The target is a CRISPR-associated protein from Spirochaetales.

Target sequence: MPRTFCLLNHVLTQKQLAELGEKFNSIEVVYPEKNLAELWAQIPPEKSNEEVVGSVVSWLKGESAPGDLFIIQGEFGSTFTLVDFALKNGLVPLYATTRRVAKESRSGETVRREYVFEHVCFKKYQYFE

Starting binder sequence: QENEEDSKFAKIFYKIMARLYKEAKEELKKRKPSPESLKLLKEALKLLKQAKTASADEAVYLAQRFARAIRKLEQ

The two are predicted to dock like this:
């Protein structure tokens, strides 16, 4: 049974976890340690991505196995490099898709409109073929 | 709608765990199980039974522990 390695700026919701179990046969989720999660969340724009990429690669090499899922979203350059690493090492890199949904509420005569992003599904990163 | 959706997800986690338990039990029958393997299968069954009546948040927690037990059993 594959595990899910999750590299996002937040924990997965119940809806996301249910999809992983139903569609990907994965119910165990592994999050990075706090220091790696913080590094991923705030990559300095003026610095090389080598440290964060190297740390994530070390984490995946130490704990993952071929066929495991790797959910990744964040800084574009590091994301591209890590997706390439994952594909070359037999992992299944995924990203979450969302839909913008307008929510209206009424307070007396006032109508307020808010926009909420709702999870739709996970999609696989893949090479163009 | 939140309580109804939470109950839906709790049931989904239970169904997944029940399927995985059945598969693990059947796989274990194909070989002579060790005492440790039987202990892990028993732990997985306890967690599955707890998940039947759990809230969605509890079911997620139980599923993580259940998955670890199943993974160790598969090793």

All structures and changes in binding described here are computed predictions, not measurements.

Carrying D6V+L20M, the binder forms a predicted interaction with the target that is weaker than that of the parent sequence (the best design so far, here the starting one). Both positions lie in binder helix 1. D6 only grazes target Q14, and V6 makes no lasting contact. M20 rests against target M1 and I27, as L20 does. Flexible methionine may fit less snugly than leucine, or valine may suit the helix poorly, but the pair does not separate these effects. Neither is kept.

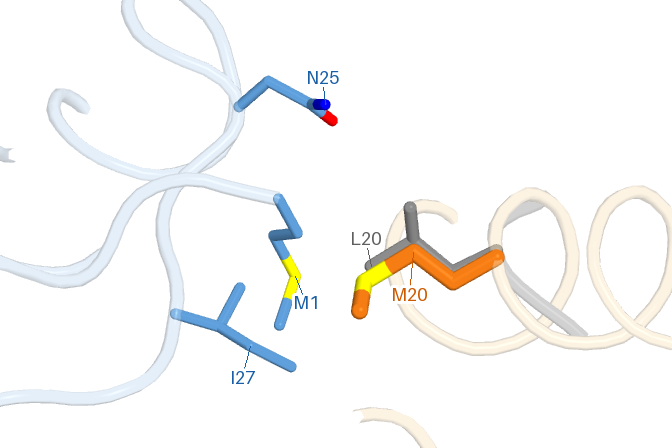
Binder L20M beside target M1, N25 and I27, with the old side chain in gray, the new one in orange and target residues in blue. Here and below, any dashes link polar atoms that lie close in one sampled model; some don't hold up in repeat predictions, and the text doesn't count them.

With M17I+R68H, the binder is predicted to bind the target less avidly. In helix 1, M17 brushes target I27, while I17 has no stable partner. In helix 3, H68 loses the salt bridge that R68 forms with target E28, plausibly because histidine is shorter and mostly uncharged. Binder E74 also loses its hydrogen bond to the backbone of target M1. These polar losses may explain the decline, and both substitutions are dropped.

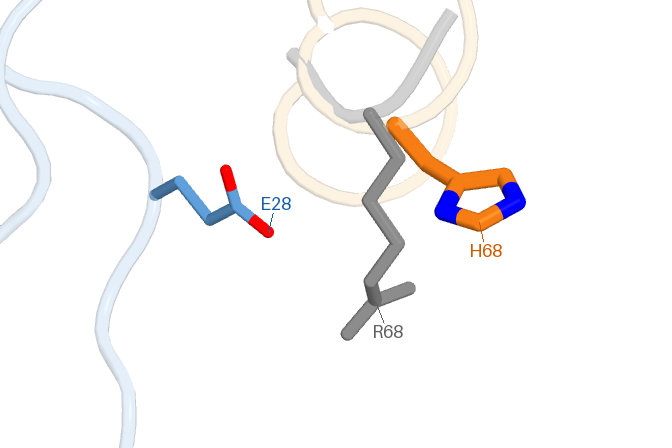
Binder R68H with target E28.

The F13Y+A63E mutant is expected to bind far less avidly than the parent sequence and is discarded. F13 in helix 1 lies against target Q14, L17 and A18, and A63 in helix 3 just reaches target I27. The mutant cannot be placed reliably on the target, so its contacts are unknown. Both substitutions add polar groups near hydrophobic target side chains, where shedding water could be costly.

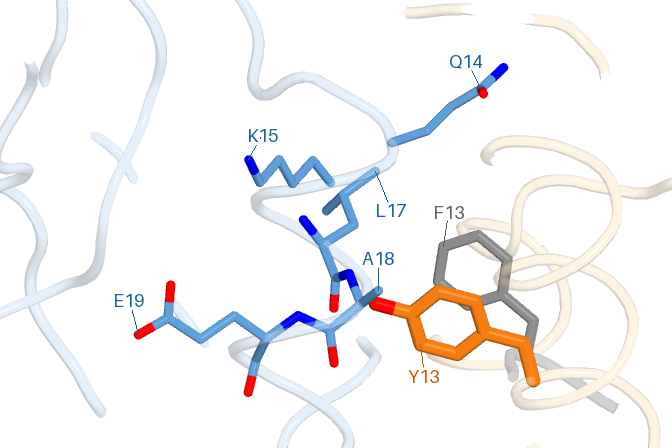
Binder F13Y, laid onto the parent sequence's pose, with target Q14, K15, L17, A18 and E19.

Carrying F9Y, the binder forms a stronger modelled interaction than the parent sequence does. In helix 1, both the old and the new ring sit against target Q14, K15 and A18, so the contacts alone do not explain the gain. Tyrosine may preserve the aromatic packing while its hydroxyl suits the polar surroundings of glutamine and lysine. F9Y enters the parent sequence.

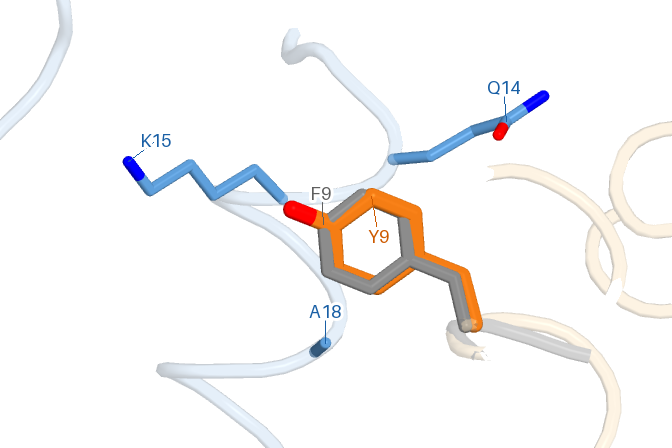
Binder F9Y with target Q14, K15 and A18.

With K15R, the prediction is that the binder may well bind much as before. Binder K15, in helix 1, has no persistent contact with the target, and R15 only skims target E22. The charges are complementary, but so marginal an encounter seems to add little. The parent sequence keeps its lysine.

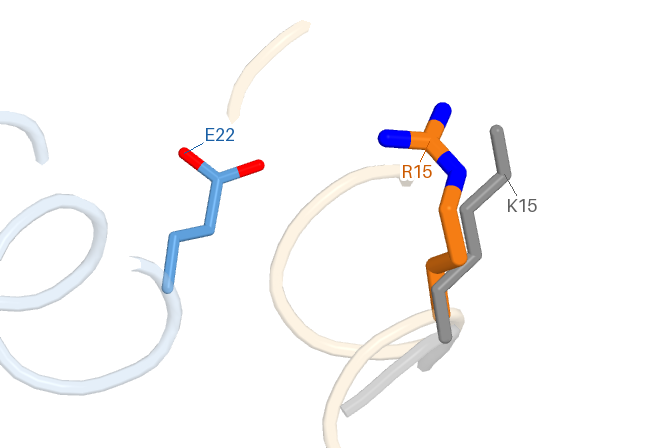
Binder K15R with target E22.

The R19Y mutant should, by prediction, bind less avidly than the parent sequence. R19 extends from helix 1 to form a hydrogen bond with target N25, whereas Y19 finds no steady partner. The long, flexible arginine probably delivers a hydrogen bond donor where a rigid ring cannot. R19 stays.

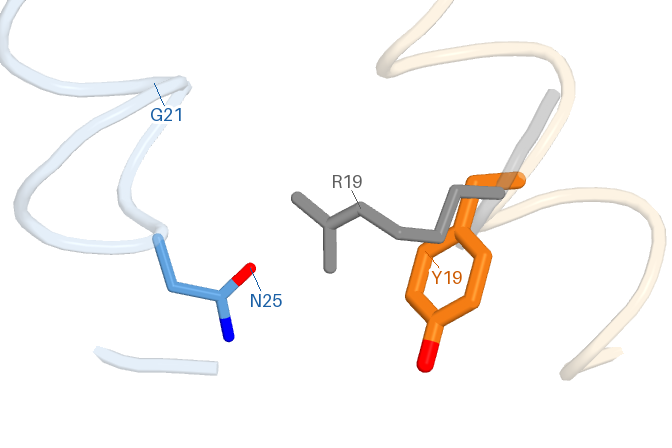
Binder R19Y with target G21 and N25.

Carrying L20Y+V60F, the binder has a weaker computed interaction than the parent sequence. In helix 1, Y20 keeps the contact with target M1 but trades target I27 for N25, whose backbone it hydrogen bonds. In helix 3, F60 meets target L17, as V60 does. The new bond does not rescue the pair, perhaps because one or both rings fit less well than the smaller aliphatic side chains. Neither is retained.

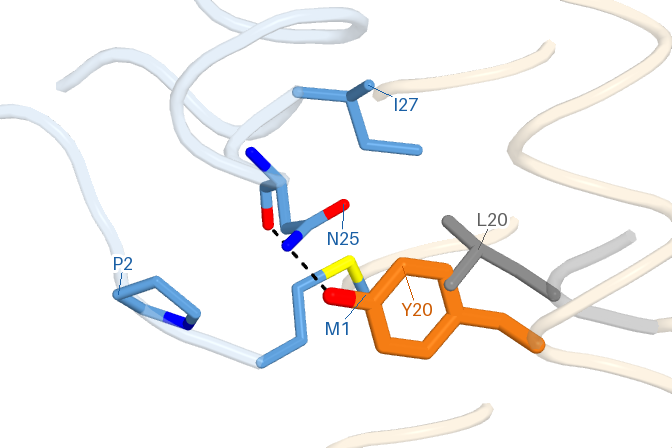
Binder L20Y with target M1, P2, N25 and I27.

With D57A, the binder is expected to bind about as before. D57, early in helix 3, hydrogen bonds to target Q14, which A57 scarcely reaches. Elsewhere, the salt bridge between binder R68 and target E28, seen in the starting design, reappears. The bond to Q14 may be worth little, or its loss may be offset. The parent sequence is unchanged.

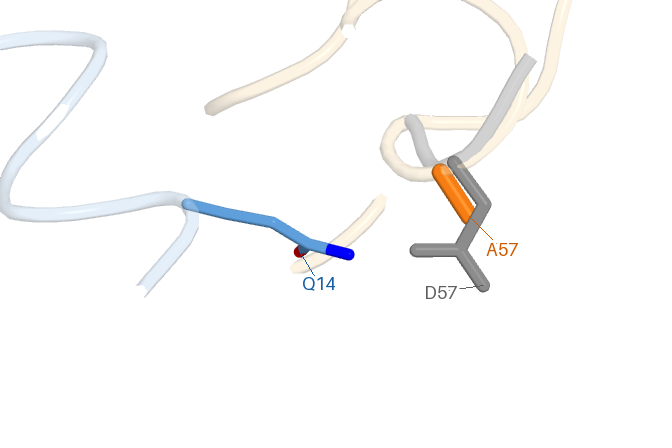
Binder D57A with target Q14.

The I12F+R19Q mutant is predicted to bind far less avidly than the parent sequence and is set aside. In helix 1, I12 normally leans on target A18 and E22, and R19 bonds to target N25. No dependable arrangement emerges for the mutant complex. Glutamine may be too short to replace arginine, and phenylalanine may crowd the target helix, but the share of each is unknown.

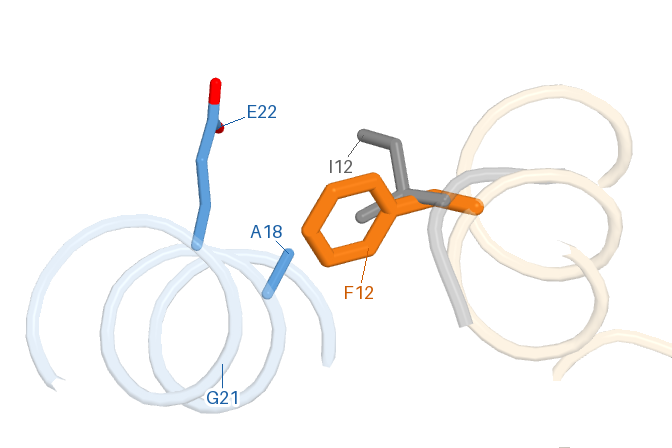
Binder I12F with target A18, G21 and E22.

Carrying I16H, the binder forms a much weaker predicted interaction than the parent sequence. In helix 1, H16 still lies over target G21 and E22 and even adds a hydrogen bond to the E22 backbone. In helix 3, however, binder F66 loses target I27, and binder E74 loses its bond to the target M1 backbone. A polar ring may sit poorly over the surface that glycine leaves open, shifting the binder enough to disturb other contacts. I16 is retained.

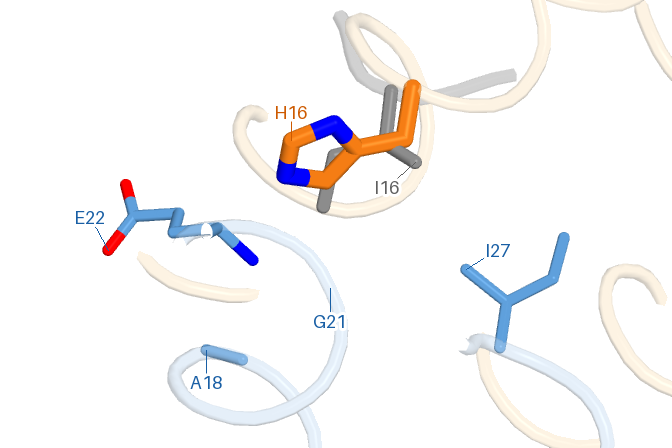
Binder I16H with target A18, G21, E22 and I27.

With I16A+R19A, the binder is computed to bind far less avidly, and its position on the target becomes uncertain. Alanine lacks both the bulk that I16 sets against target G21 and E22 and the donor that R19 offers target N25. The result agrees with the earlier single substitutions at these helix 1 positions, and the parent sequence stands.

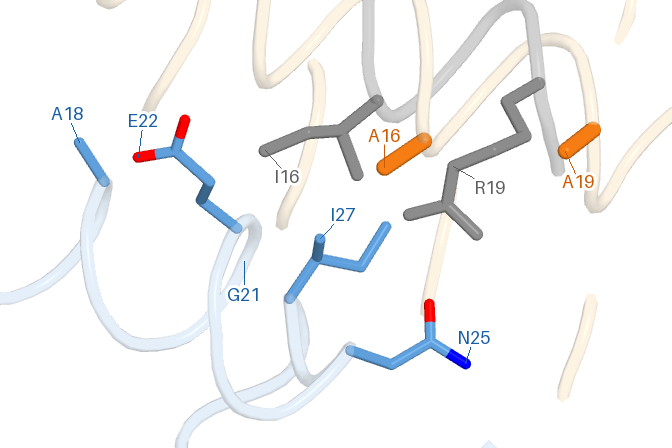
Binder I16A+R19A with target A18, G21, E22, N25 and I27.

The A63M mutant is expected to bind more avidly than the parent sequence. From helix 3, alanine hardly reaches target I27, while methionine settles against it. The longer nonpolar side chain probably fills spare room and buries more of a hydrophobic residue that binder L20 and F66 also contact. A63M is carried forward with F9Y.

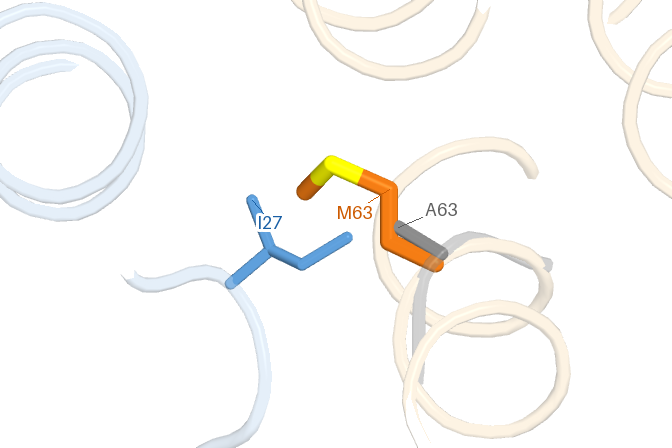
Binder A63M with target I27.

Carrying L47Y+A67G, the binder forms a stronger computed interaction than the parent sequence. Position 47, in helix 2, has no sustained target contact with either side chain. In helix 3, A67 rests on target I27 and E28, whereas G67 only brushes these and target M1. The backbone of binder R68 gains a hydrogen bond to target E28, while binder I12 loosens from target A18 and E22. Removing the methyl group may let helix 3 sit closer, although glycine usually costs helix stability and an indirect effect of Y47 cannot be excluded. Both join the parent sequence.

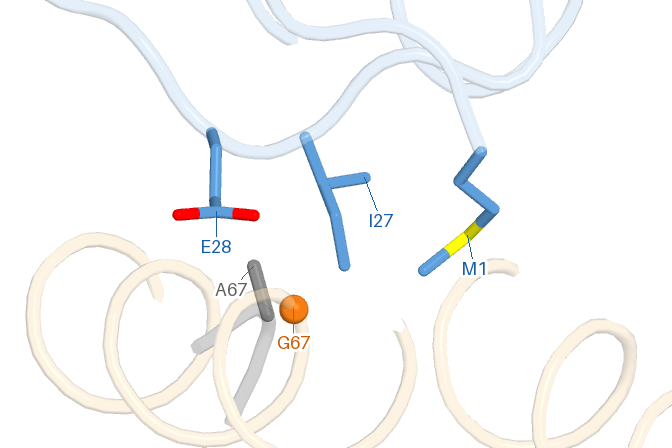
Binder A67G with target M1, I27 and E28.

With Y9Q+R71M, the binder is predicted to bind much less avidly. In helix 1, Q9 keeps target Q14 but loses the ring's contacts with target K15 and A18. In helix 3, M71 touches target M1 and R3, removing the like-charge pairing of R71 with R3 but also its salt bridge to target E28. Binder Q64 no longer rests on E28 either, and the bond from the R68 backbone disappears. Losses on both helices appear to outweigh any relief of repulsion, and neither substitution is kept.

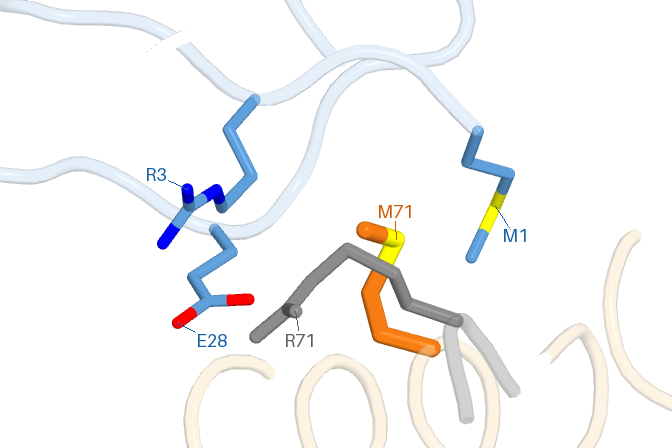
Binder R71M with target M1, R3 and E28.

The L20Y+G67D mutant should, as modelled, bind far less avidly than the parent sequence. Y20 meets target M1, N25 and I27, as L20 now does. D67 presses against target I27 and E28, putting one negative charge beside another. Binder R71 gains a bond to the target M1 backbone, but binder Q64 loses its hold on target E28 and the V29 backbone, and the R68 backbone lets go of E28. Repulsion and crowding at position 67 are plausible causes, though L20Y also appears in an earlier unfavorable pair. Both are dropped.

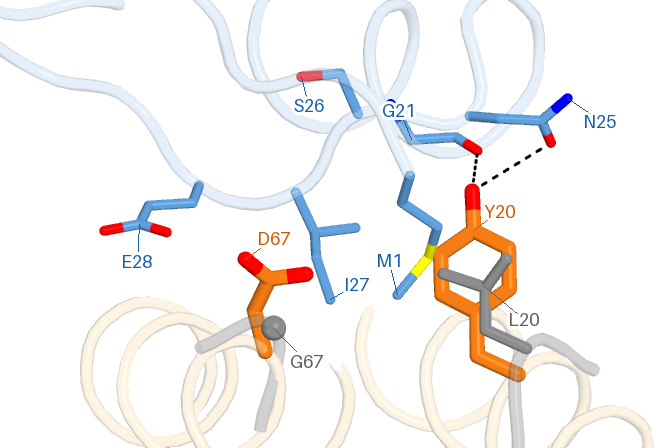
Binder L20Y+G67D with target M1, G21, N25, S26, I27 and E28.

Carrying I12P+F13V, the binder has a far weaker predicted interaction than the parent sequence. I12 lightly touches target A18 and E22, and P12 only A18. V13 merely grazes target Q14, where F13 covers Q14, L17 and A18. Along helix 1, Y9 loses target K15 and A18, and R19 loses its bond to target N25. New helix 3 contacts, from A56 and V60 to target Q14 and from M63 to target L17, do not compensate. Proline likely distorts helix 1 while valine leaves a gap, and the mutant is discarded.

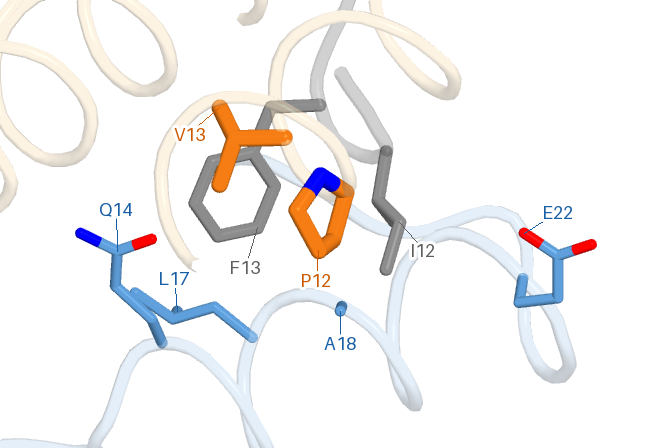
Binder I12P+F13V with target Q14, L17, A18 and E22.

With I70K, the modelled binder may well bind about as before. In helix 3, K70 lies against target M1 as I70 does, presumably using the hydrocarbon part of its side chain. The bond from the binder R68 backbone to target E28 is lost at no clear cost, which cautions against crediting that bond alone for the L47Y+A67G result. I70 stays.

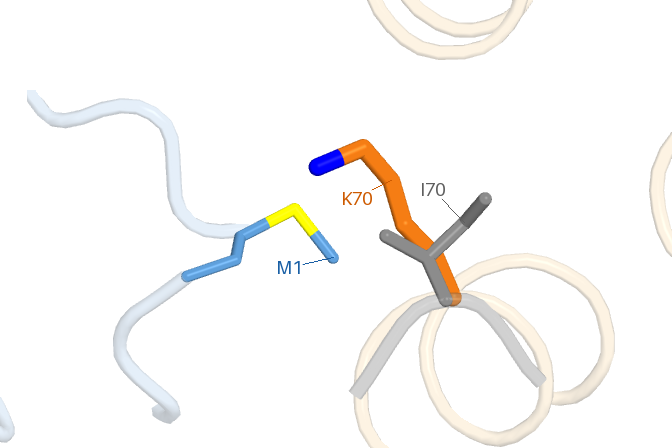
Binder I70K with target M1.

The D57P mutant is expected to bind far less avidly than the parent sequence and is not kept. D57 hydrogen bonds to target Q14, but the mutant yields no trustworthy placement for comparison. Since alanine gives up that bond with little effect, the likelier cause is proline itself, whose constrained backbone may reshape the beginning of helix 3.

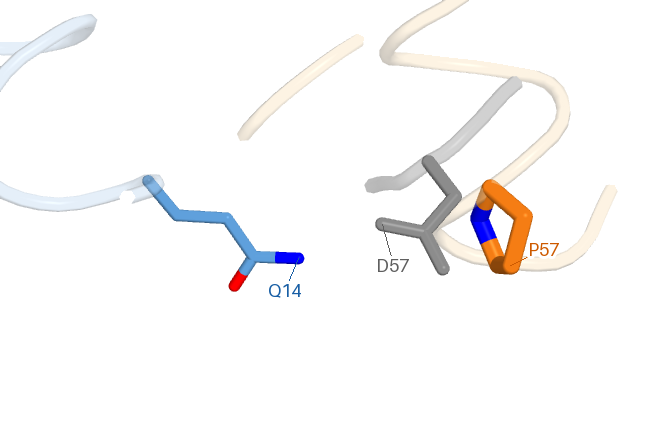
Binder D57P, laid onto the parent sequence's pose, with target Q14.

The best design carries F9Y+L47Y+A63M+A67G and is predicted to bind far more strongly than the starting design, in a confidently modelled complex.

Final binder sequence: QENEEDSKYAKIFYKIMARLYKEAKEELKKRKPSPESLKLLKEALKYLKQAKTASADEAVYLMQRFGRAIRKLEQ

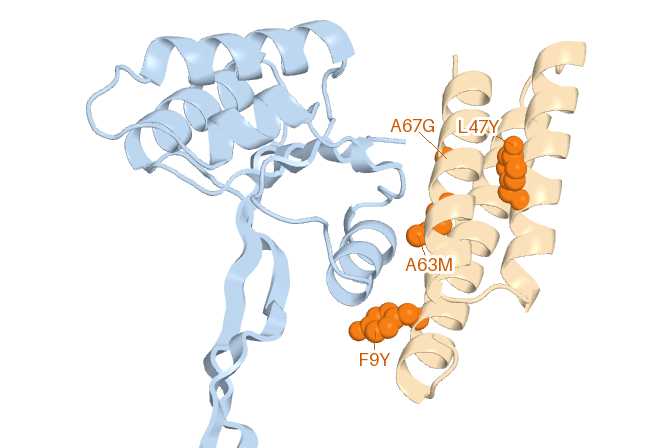
The whole final complex, with the target in pale blue, the binder in pale orange and side chains that differ from the start as orange spheres.

The predictions favor a binder whose helix 1 covers the target helix from Q14 to E22 with aromatic and aliphatic side chains. Tyrosine is preferred to phenylalanine at binder position 9, and isoleucine to histidine at 16. Arginine at 19 supplies the reach to bond with target N25 and the G21 backbone. Binder F13 and L20 appear worth keeping, though the evidence for them comes only from paired substitutions.

On helix 3, the predictions favor nonpolar cover for target I27, with methionine at 63 alongside F66, and V60 against target L17. Around target E28, they favor a very small residue at 67 (glycine, tested only together with Y47) and the polar partners Q64, R68 and R71. Binder E74 adds a bond to the target M1 backbone. Binder positions 15, 57 and 70 tolerate arginine, alanine and lysine, respectively. The modelled results argue against proline in the contacting helices, acidic side chains near target I27 and E28, tyrosine at 20, and trimming the large contact residues of helix 1, although most of these are seen only in pairs. A new hydrogen bond is not enough to improve predicted binding when the surrounding packing suffers.